User: What surface of the target does this nanobody cover? The target is a glycosyltransferase 2-like domain-containing protein from Flavobacteriales, possibly just one domain of it.

Target sequence: MKISIVTINYNDVSGLERTIKSVQKQTSKDFEHIIIDGGSNDASKELIEKNKSRFSYNISEPDQGVYDAMNKGIKKANGDYLLF

Starting nanobody: QVQLVESGGGPVEAGGSLRLSCAASGRTSSIAFMAWFRQAPGKEREFLSVLHWSLGASSIADSVKGRFTMSRDPAKITVYLQMNGLKPEDTAVYYCAAASSGLLKIRGLEESFGDWGQGTQVTVSS

Modelled complex:
Amino acid sequence: MKISIVTINYNDVSGLERTIKSVQKQTSKDFEHIIIDGGSNDASKELIEKNKSRFSYNISEPDQGVYDAMNKGIKKANGDYLLF
Amino acid sequence: QVQLVESGGGPVEAGGSLRLSCAASGRTSSIAFMAWFRQAPGKEREFLSVLHWSLGASSIADSVKGRFTMSRDPAKITVYLQMNGLKPEDTAVYYCAAASSGLLKIRGLEESFGDWGQGTQVTVSS
Repeated sequence: MKISIVTINYNDVSGLERTIKSVQKQTSKDFEHIIIDGGSNDASKELIEKNKSRFSYNISEPDQGVYDAMNKGIKKANGDYLLF
Repeated sequence: QVQLVESGGGPVEAGGSLRLSCAASGRTSSIAFMAWFRQAPGKEREFLSVLHWSLGASSIADSVKGRFTMSRDPAKITVYLQMNGLKPEDTAVYYCAAASSGLLKIRGLEESFGDWGQGTQVTVSS
């Protein structure tokens, strides 16, 4: 069983950091982590770049709100299950 | 258990619009996702849209993107499917579904949904 963890972020670098650390602490290796950033203008882009090797996919670009971000994450998922 | 009641279906002419509603009751605090599916005569059930309840985020199937949108009213614990530019091919029974798990199965997505409405008929005439 492989889980695709999709993290949607917009201008919440502290929440993003907590999520990245939480996923990193998981003992299971049967997951991928996908980051969809909505074109943040806080330090989120720098945080994503710093941790880029941990993600199977990441993107930072303006979107049409949360709806667009969810679609982007689903299209990139390669697991058996999605977790948001 | 969550009880789901769909409404808003009926006959409509091609090119027309309908707005479907699905009201949830029961153990609604357990809802993680709500979704719309449809089943046309002689066909398998088709996924249309899913909404992440706490985030208010939704995703819509490519086949209806640009014509259908999903939304919610959290005060009424209700989701909607706005259907524009309706075609005879959209004729189907439309189902609302709810999932209590934060995990959605990618293959066989409908298996992630444990609570289903009775469905509402949409008939699009040419």

Expert: It covers a helical stretch of the target around Tyr67, Met70 and Asn71, and a strand from Tyr81 to Leu83 with its flanking loops. CDR2 lies against the helix and CDR3 runs along the strand. Numbering is sequential along each chain, without an antibody scheme.

Structures and outcomes alike are computed, with binding judged by scoring the interfaces of predicted complexes. Each trial edits the best design so far and is compared with it, and only edits that improve it carry forward.

User: What happens with S59F in CDR2 and G102H in CDR3?

Expert: The pair scores below the starting design. Binder Ser59 originally rests on target Met70 and hydrogen-bonds to Asn71, while Gly102 skims target Leu82, Leu83 and Phe84. The edited binder cannot be placed reliably. Phenylalanine cannot make that hydrogen bond and histidine adds bulk, so either could be responsible.

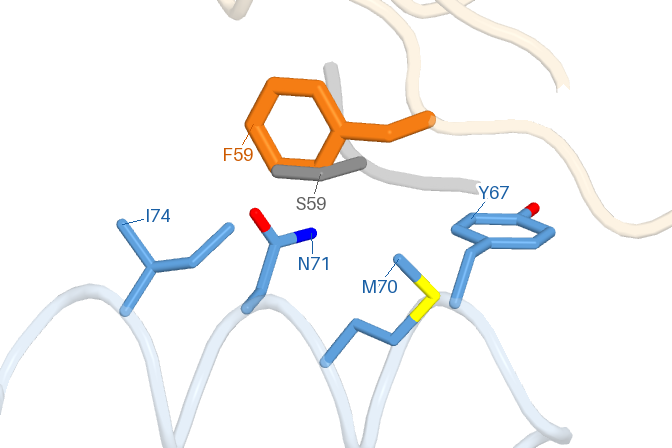
S59F near target Tyr67, Met70, Asn71 and Ile74, with the old side chain gray, the new one orange and target residues blue. Throughout, dashed lines are the polar contacts of just the one model drawn; only those that persist from model to model count as bonds in the text.

User: And L104S, in CDR3?

Expert: It is predicted to bind more weakly. Binder Leu104 makes a backbone-to-backbone hydrogen bond with target Leu82, and with serine the binding arrangement becomes uncertain. Serine has the same backbone atoms, so the hydrophobic side chain may help hold the loop in position.

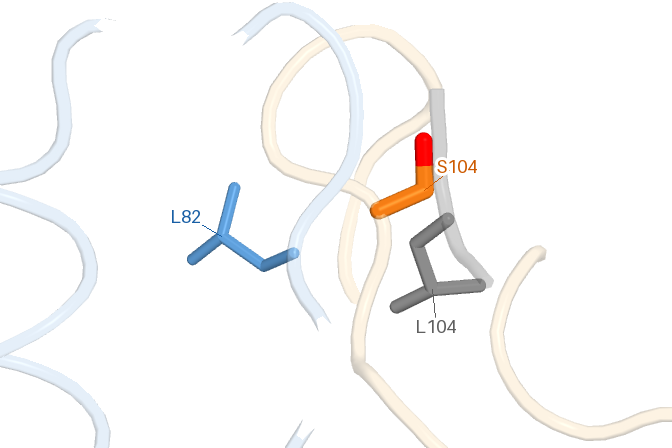
L104S beside target Leu82.

User: How does F33Y, in CDR1, fare?

Expert: It scores above the starting design and is kept. Tyrosine lies against target Phe84 just as phenylalanine does. Elsewhere, the backbones of binder framework residues Ile60 and Met70 gain hydrogen bonds to target Asn71 and Tyr67, respectively. The binder may settle differently, though the ring's own contacts do not explain the gain.

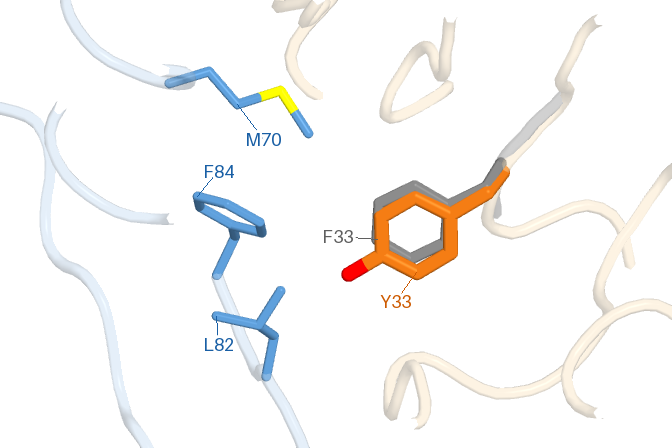
F33Y with target Met70, Leu82 and Phe84.

User: What does L103Q do in CDR3?

Expert: It is expected to reduce affinity greatly. Binder Leu103 sits on target Ile3, Tyr81 and Leu83, whereas the glutamine version has no dependable placement. That patch is largely nonpolar and probably compensates an amide poorly for the water it must shed.

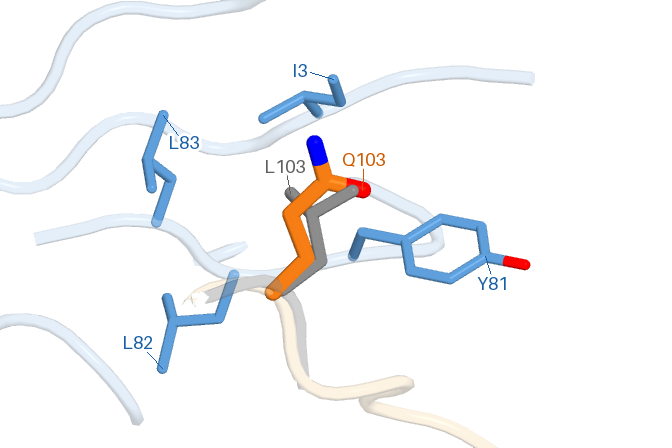
L103Q facing target Ile3, Tyr81, Leu82 and Leu83.

User: What about Y33K together with S58F in CDR2?

Expert: This design is far inferior by the score. Binder Tyr33 meets target Phe84 and Ser58 meets target Tyr67, but after the edits the model finds no convincing fit. Replacing a ring with a charge could hurt, as could a rigid ring at 58; the trial cannot separate them.

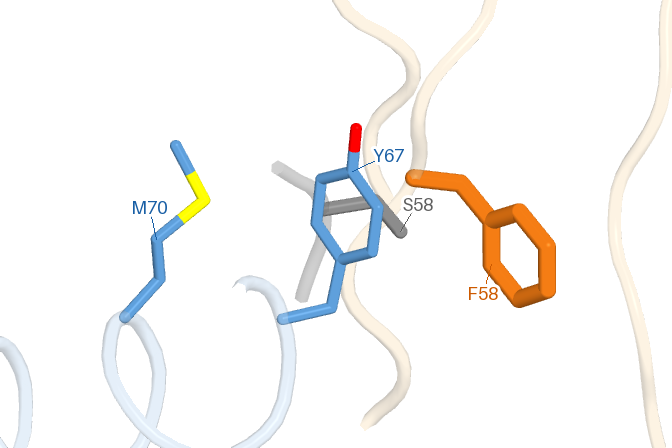
S58F near target Tyr67 and Met70.

User: And S58M alone?

Expert: The binder is predicted to bind more tightly, so the edit carries forward. Serine touches target Tyr67, while methionine reaches Val66 as well. A longer, flexible, nonpolar side chain plausibly covers more of this hydrophobic surface.

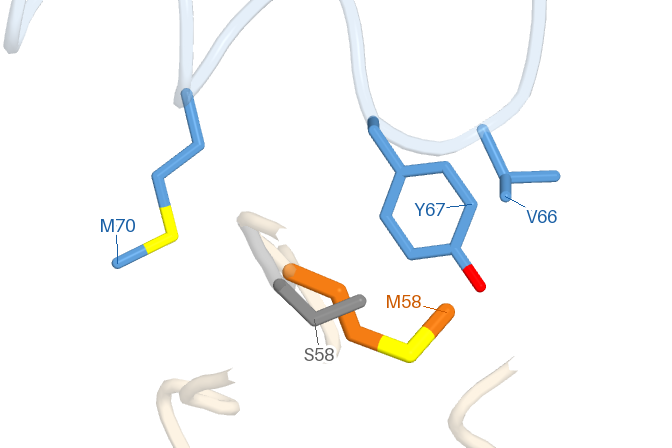
S58M with target Val66, Tyr67 and Met70.

User: What comes of L55V in CDR2 with L104A?

Expert: They score far below the best design so far. Binder Leu55 contacts target Phe84 and Leu104 pairs with the backbone of target Leu82; with both shortened, the complex is poorly defined. The alanine result echoes serine at 104, but valine may contribute too.

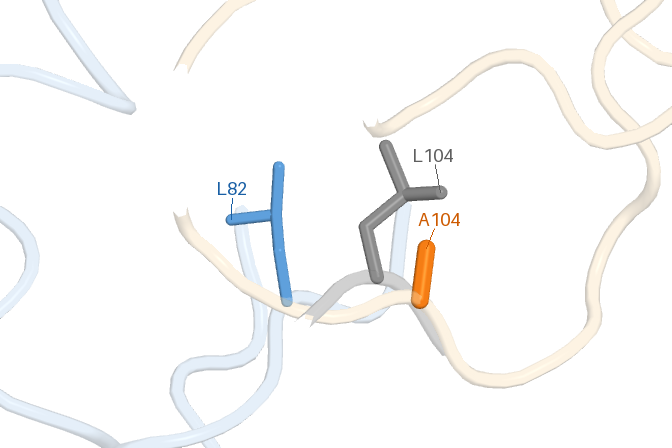
L104A beside target Leu82.

User: How about H52R in CDR2 with I106K in CDR3?

Expert: Together they are expected to enhance affinity, and both are kept. Binder Ile106 lies across target Gly79 through Leu82. Lysine gives up that packing, retains the backbone bond with Asp80 and adds a hydrogen bond to the backbone of Ala77, where a carbonyl would suit its amine.

Binder Arg52 only grazes target Phe84, which histidine rests against, while Tyr33 gains a hydrogen bond to that residue's backbone. Neither edit can take the credit alone.

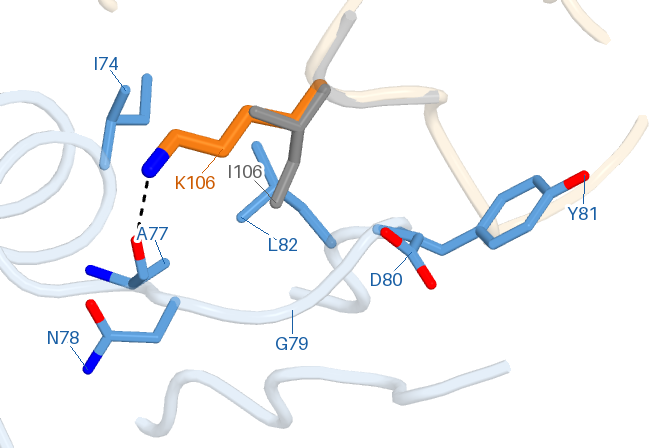
I106K with target Ile74 and Ala77 through Leu82.

User: What if M58S restores the serine?

Expert: That scores below the best design so far. Binder residue 58 still touches target Tyr67 but loses Val66. A backbone hydrogen bond from binder Ile60 to target Asn71 reappears, apparently without making up for methionine's reach.

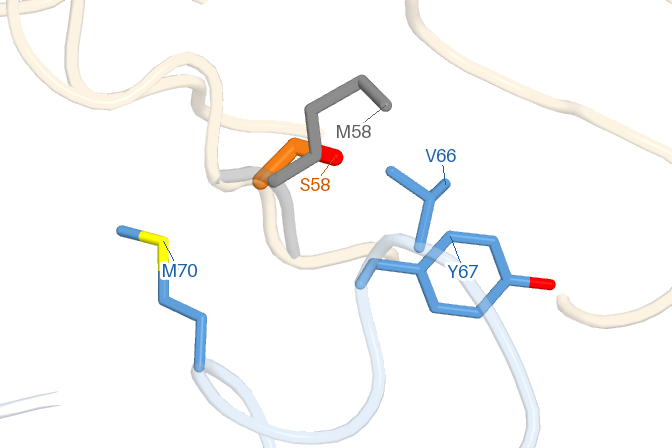
M58S near target Val66, Tyr67 and Met70.

User: What is the effect of G102M?

Expert: Weaker binding is predicted. Binder Gly102 only brushes the end of the target strand, whereas methionine packs against Leu83. The added contact does not explain the decline; perhaps the loop needs glycine's small size or flexibility.

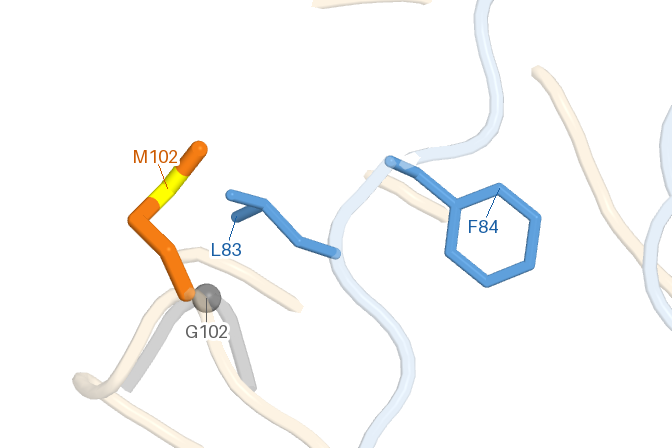
G102M with target Leu83 and Phe84.

User: How does L104F compare?

Expert: It is much inferior by the score. Binder Leu104 bonds to the backbone of target Leu82, but phenylalanine leaves the binder's position unresolved. Hydrophobicity alone seems insufficient here, and the ring may be too bulky.

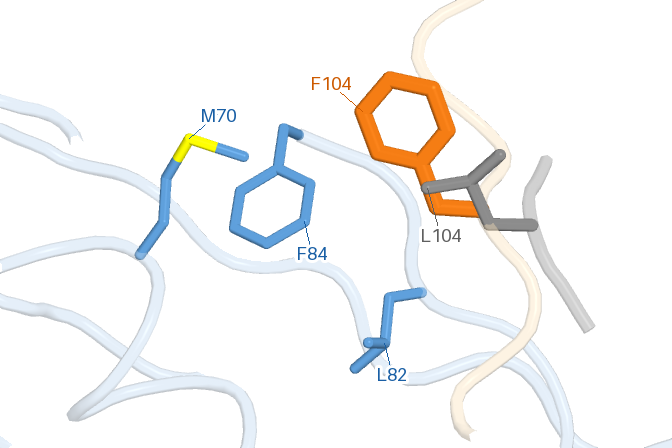
L104F among target Met70, Leu82 and Phe84.

User: And L104Y with K106V?

Expert: A large reduction in affinity is expected. Binder Leu104 and Lys106 tie CDR3 to the backbone of target Leu82, Asp80 and Ala77, and no trustworthy arrangement emerges once they change. Tyrosine may crowd the site as phenylalanine seems to, and valine lacks lysine's amine, so both are suspects.

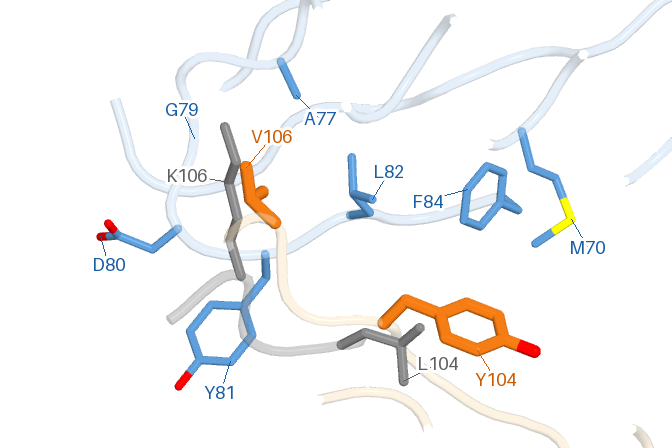
K106V and L104Y with target Met70, Ala77, Gly79 through Leu82, and Phe84.

User: What about V50M in CDR2 with L104I?

Expert: This pair is superior by the score and joins the best design so far. Binder Met50 settles onto target Met70, which valine hardly reaches. Ile104 keeps the backbone bond with target Leu82 and now packs against it too. Both plausibly fill nonpolar space, though their shares are unknown.

Elsewhere, binder Tyr33 gains packing on target Met70, Arg52 gains it on Phe84, and Ile60 bonds to Asn71 again. Tyr33 loses its bond to target Phe84, and Leu103 leaves target Leu83.

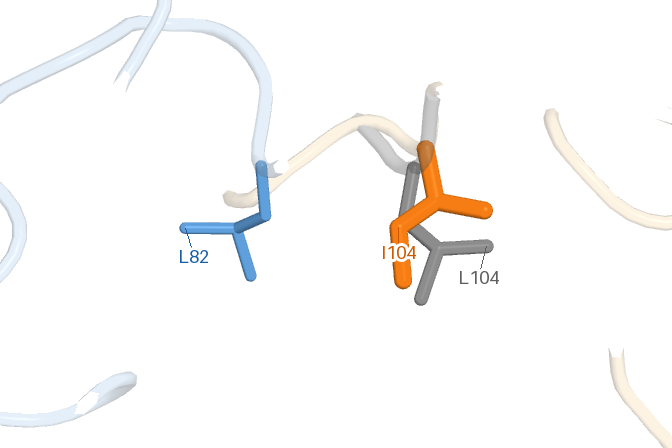
L104I beside target Leu82.

User: What do G102R and L103Q do together?

Expert: They are predicted to bind much more weakly. Unlike glycine, binder Arg102 lies on target Leu83 and hydrogen-bonds to the backbone of Phe84. However, Gln103 trades leucine's contacts with target Ile3 and Tyr81 for Leu83, and binder Lys106 loses a bond it has by now to the backbone of target Ile74. Given L103Q's earlier result, glutamine could explain much of the drop.

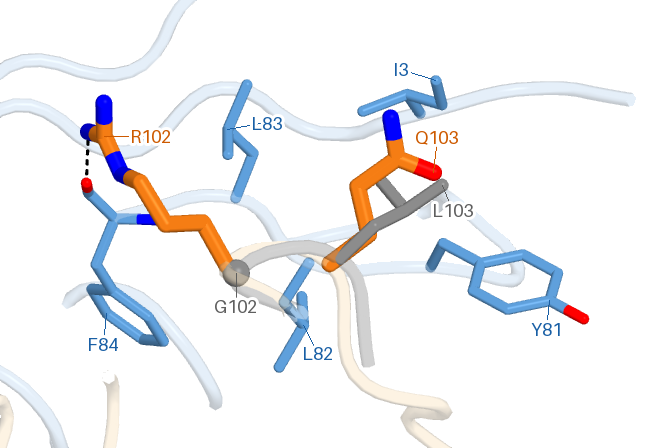
L103Q and G102R with target Ile3 and Tyr81 through Phe84.

User: And G102F?

Expert: It scores well below the best design so far. Despite its size, the ring only skims target Leu82 and Leu83. Binder Arg52 loses its packing on target Phe84 and Lys106 its bond to target Ile74, suggesting that bulk here disturbs neighbouring contacts.

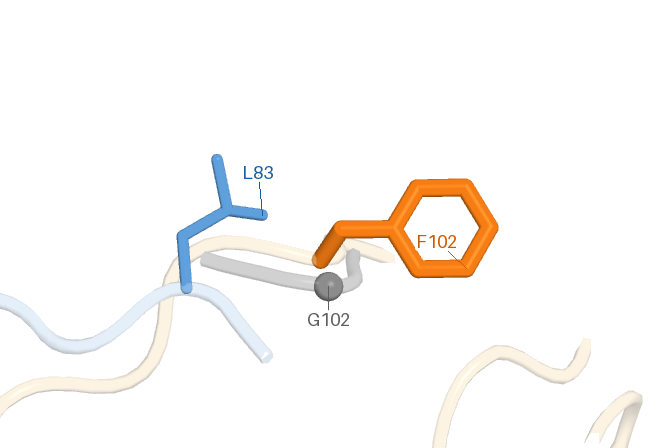
G102F near target Leu83.

User: How do L55Y and G102A fare?

Expert: They score about level with the best design so far, which stays as it is. Binder Tyr55 lies against target Phe84, which leucine now scarcely touches, and Ala102 keeps glycine's light contacts. Binder Tyr33 regains its bond to target Phe84 but leaves Met70, and Arg52 stops packing on Phe84. Gains and losses may cancel.

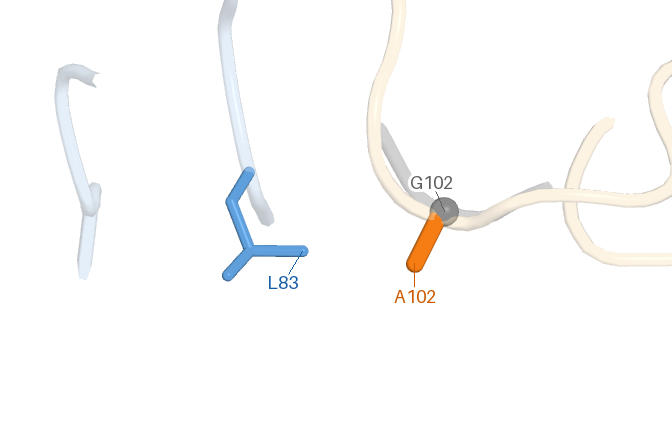
G102A near target Leu83.

User: What happens with R52L and M58S?

Expert: Affinity is expected to fall sharply. Binder Arg52 both packs on target Phe84 and hydrogen-bonds to its backbone; leucine touches Met70 and Phe84 but cannot make that bond. Ser58 again loses target Val66. Binder Ala57 gains contact with target Met70, while Tyr33 loses it and Lys106 loses packing on target Leu82. M58S is unfavorable by itself, so leucine's share is uncertain.

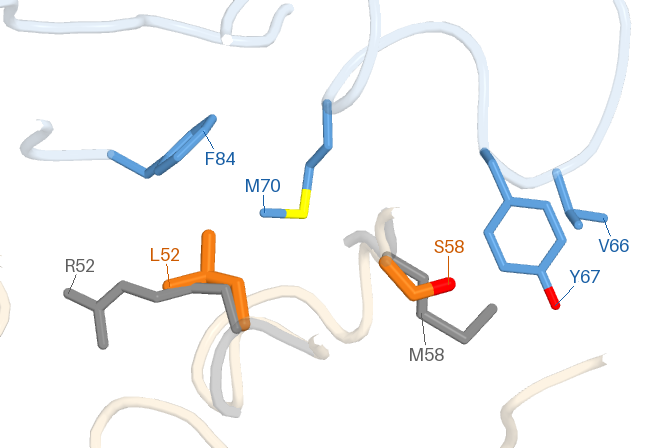
M58S and R52L with target Val66, Tyr67, Met70 and Phe84.

User: What about L55D with R107I in CDR3?

Expert: The result is far inferior by the score. Binder Leu55 and Arg107 lightly touch target Phe84 and Asp80, respectively, and neither replacement holds a lasting contact. Binder Tyr33 also leaves target Met70, and Lys106 loses its hold on target Ile74 and Leu82. Adding a negative charge and removing a positive one near target Asp80 might both be costly.

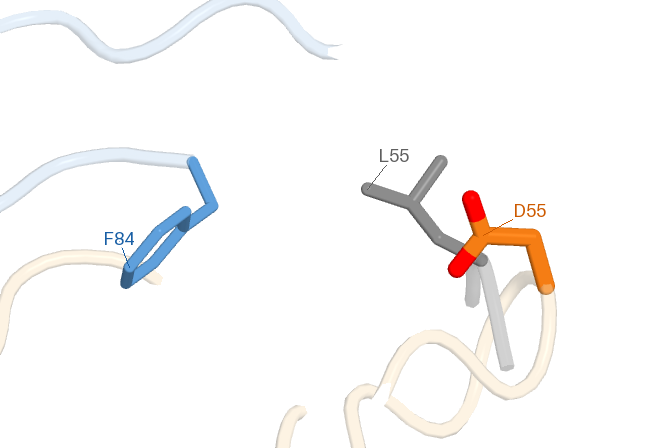
L55D near target Phe84.

User: And S59V?

Expert: It is predicted to bind more weakly. Valine touches target Met70, Asn71 and Ile74 but lacks serine's hydrogen bond to Asn71. Binder Met50 loses target Met70, and Ile60 and Lys106 lose their bonds to target Asn71 and Ile74. A small hydroxyl seems to suit this spot better than extra nonpolar surface.

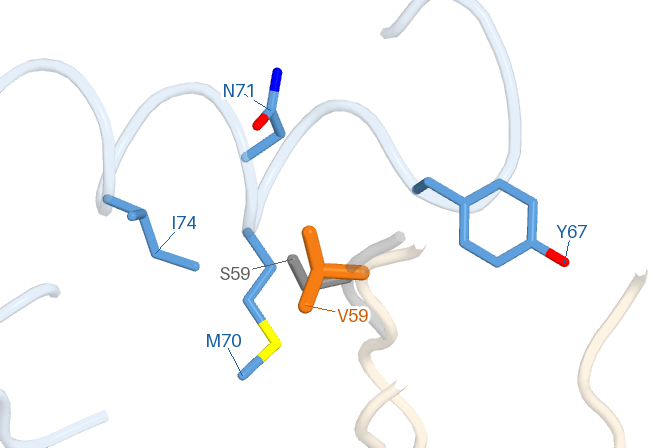
S59V with target Tyr67, Met70, Asn71 and Ile74.

User: Which design is best overall?

Expert: The one carrying F33Y, V50M, H52R, S58M, L104I and I106K. It scores far above the start and its interface is confidently predicted, though actual binding is unknown.

Final sequence: QVQLVESGGGPVEAGGSLRLSCAASGRTSSIAYMAWFRQAPGKEREFLSMLRWSLGAMSIADSVKGRFTMSRDPAKITVYLQMNGLKPEDTAVYYCAAASSGLIKKRGLEESFGDWGQGTQVTVSS

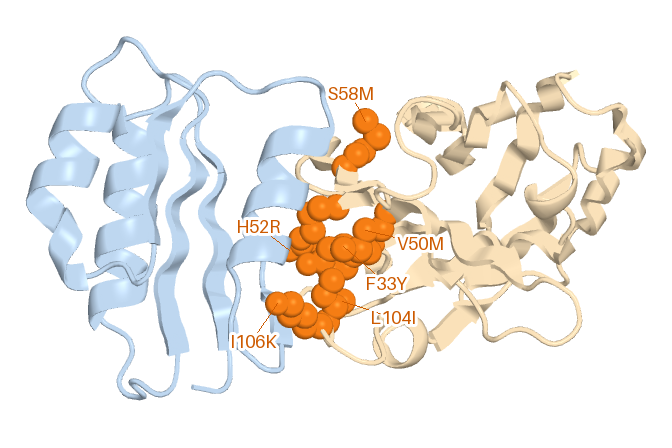
The whole final complex, with the target pale blue, the binder pale orange and side chains that differ from the start as orange spheres.

User: What does this target want from a binder?

Expert: The predictions favor a CDR3 that pairs with the backbone of target Asp80 and Leu82. Binder position 103 suits leucine against target Ile3 and Tyr81, with Lys105 also on Tyr81. Position 104 suits a medium-sized branched hydrophobe, and Lys106 reaches the backbone of target Ile74 and Ala77.

Along the helix, they favor binder Met58 over target Val66 and Tyr67, Met50 against target Met70, and Ser59 bonding to target Asn71, supported by framework Ile60. Binder Tyr33 and Arg52 cover target Phe84, offering both packing and hydrogen-bonding groups. Met50, Arg52, Ile104 and Lys106 arrive in pairs, so their individual benefits are less certain.

The predictions argue against bulk at binder position 102, glutamine at 103, small or aromatic side chains at 104, and losing the hydroxyl at 59.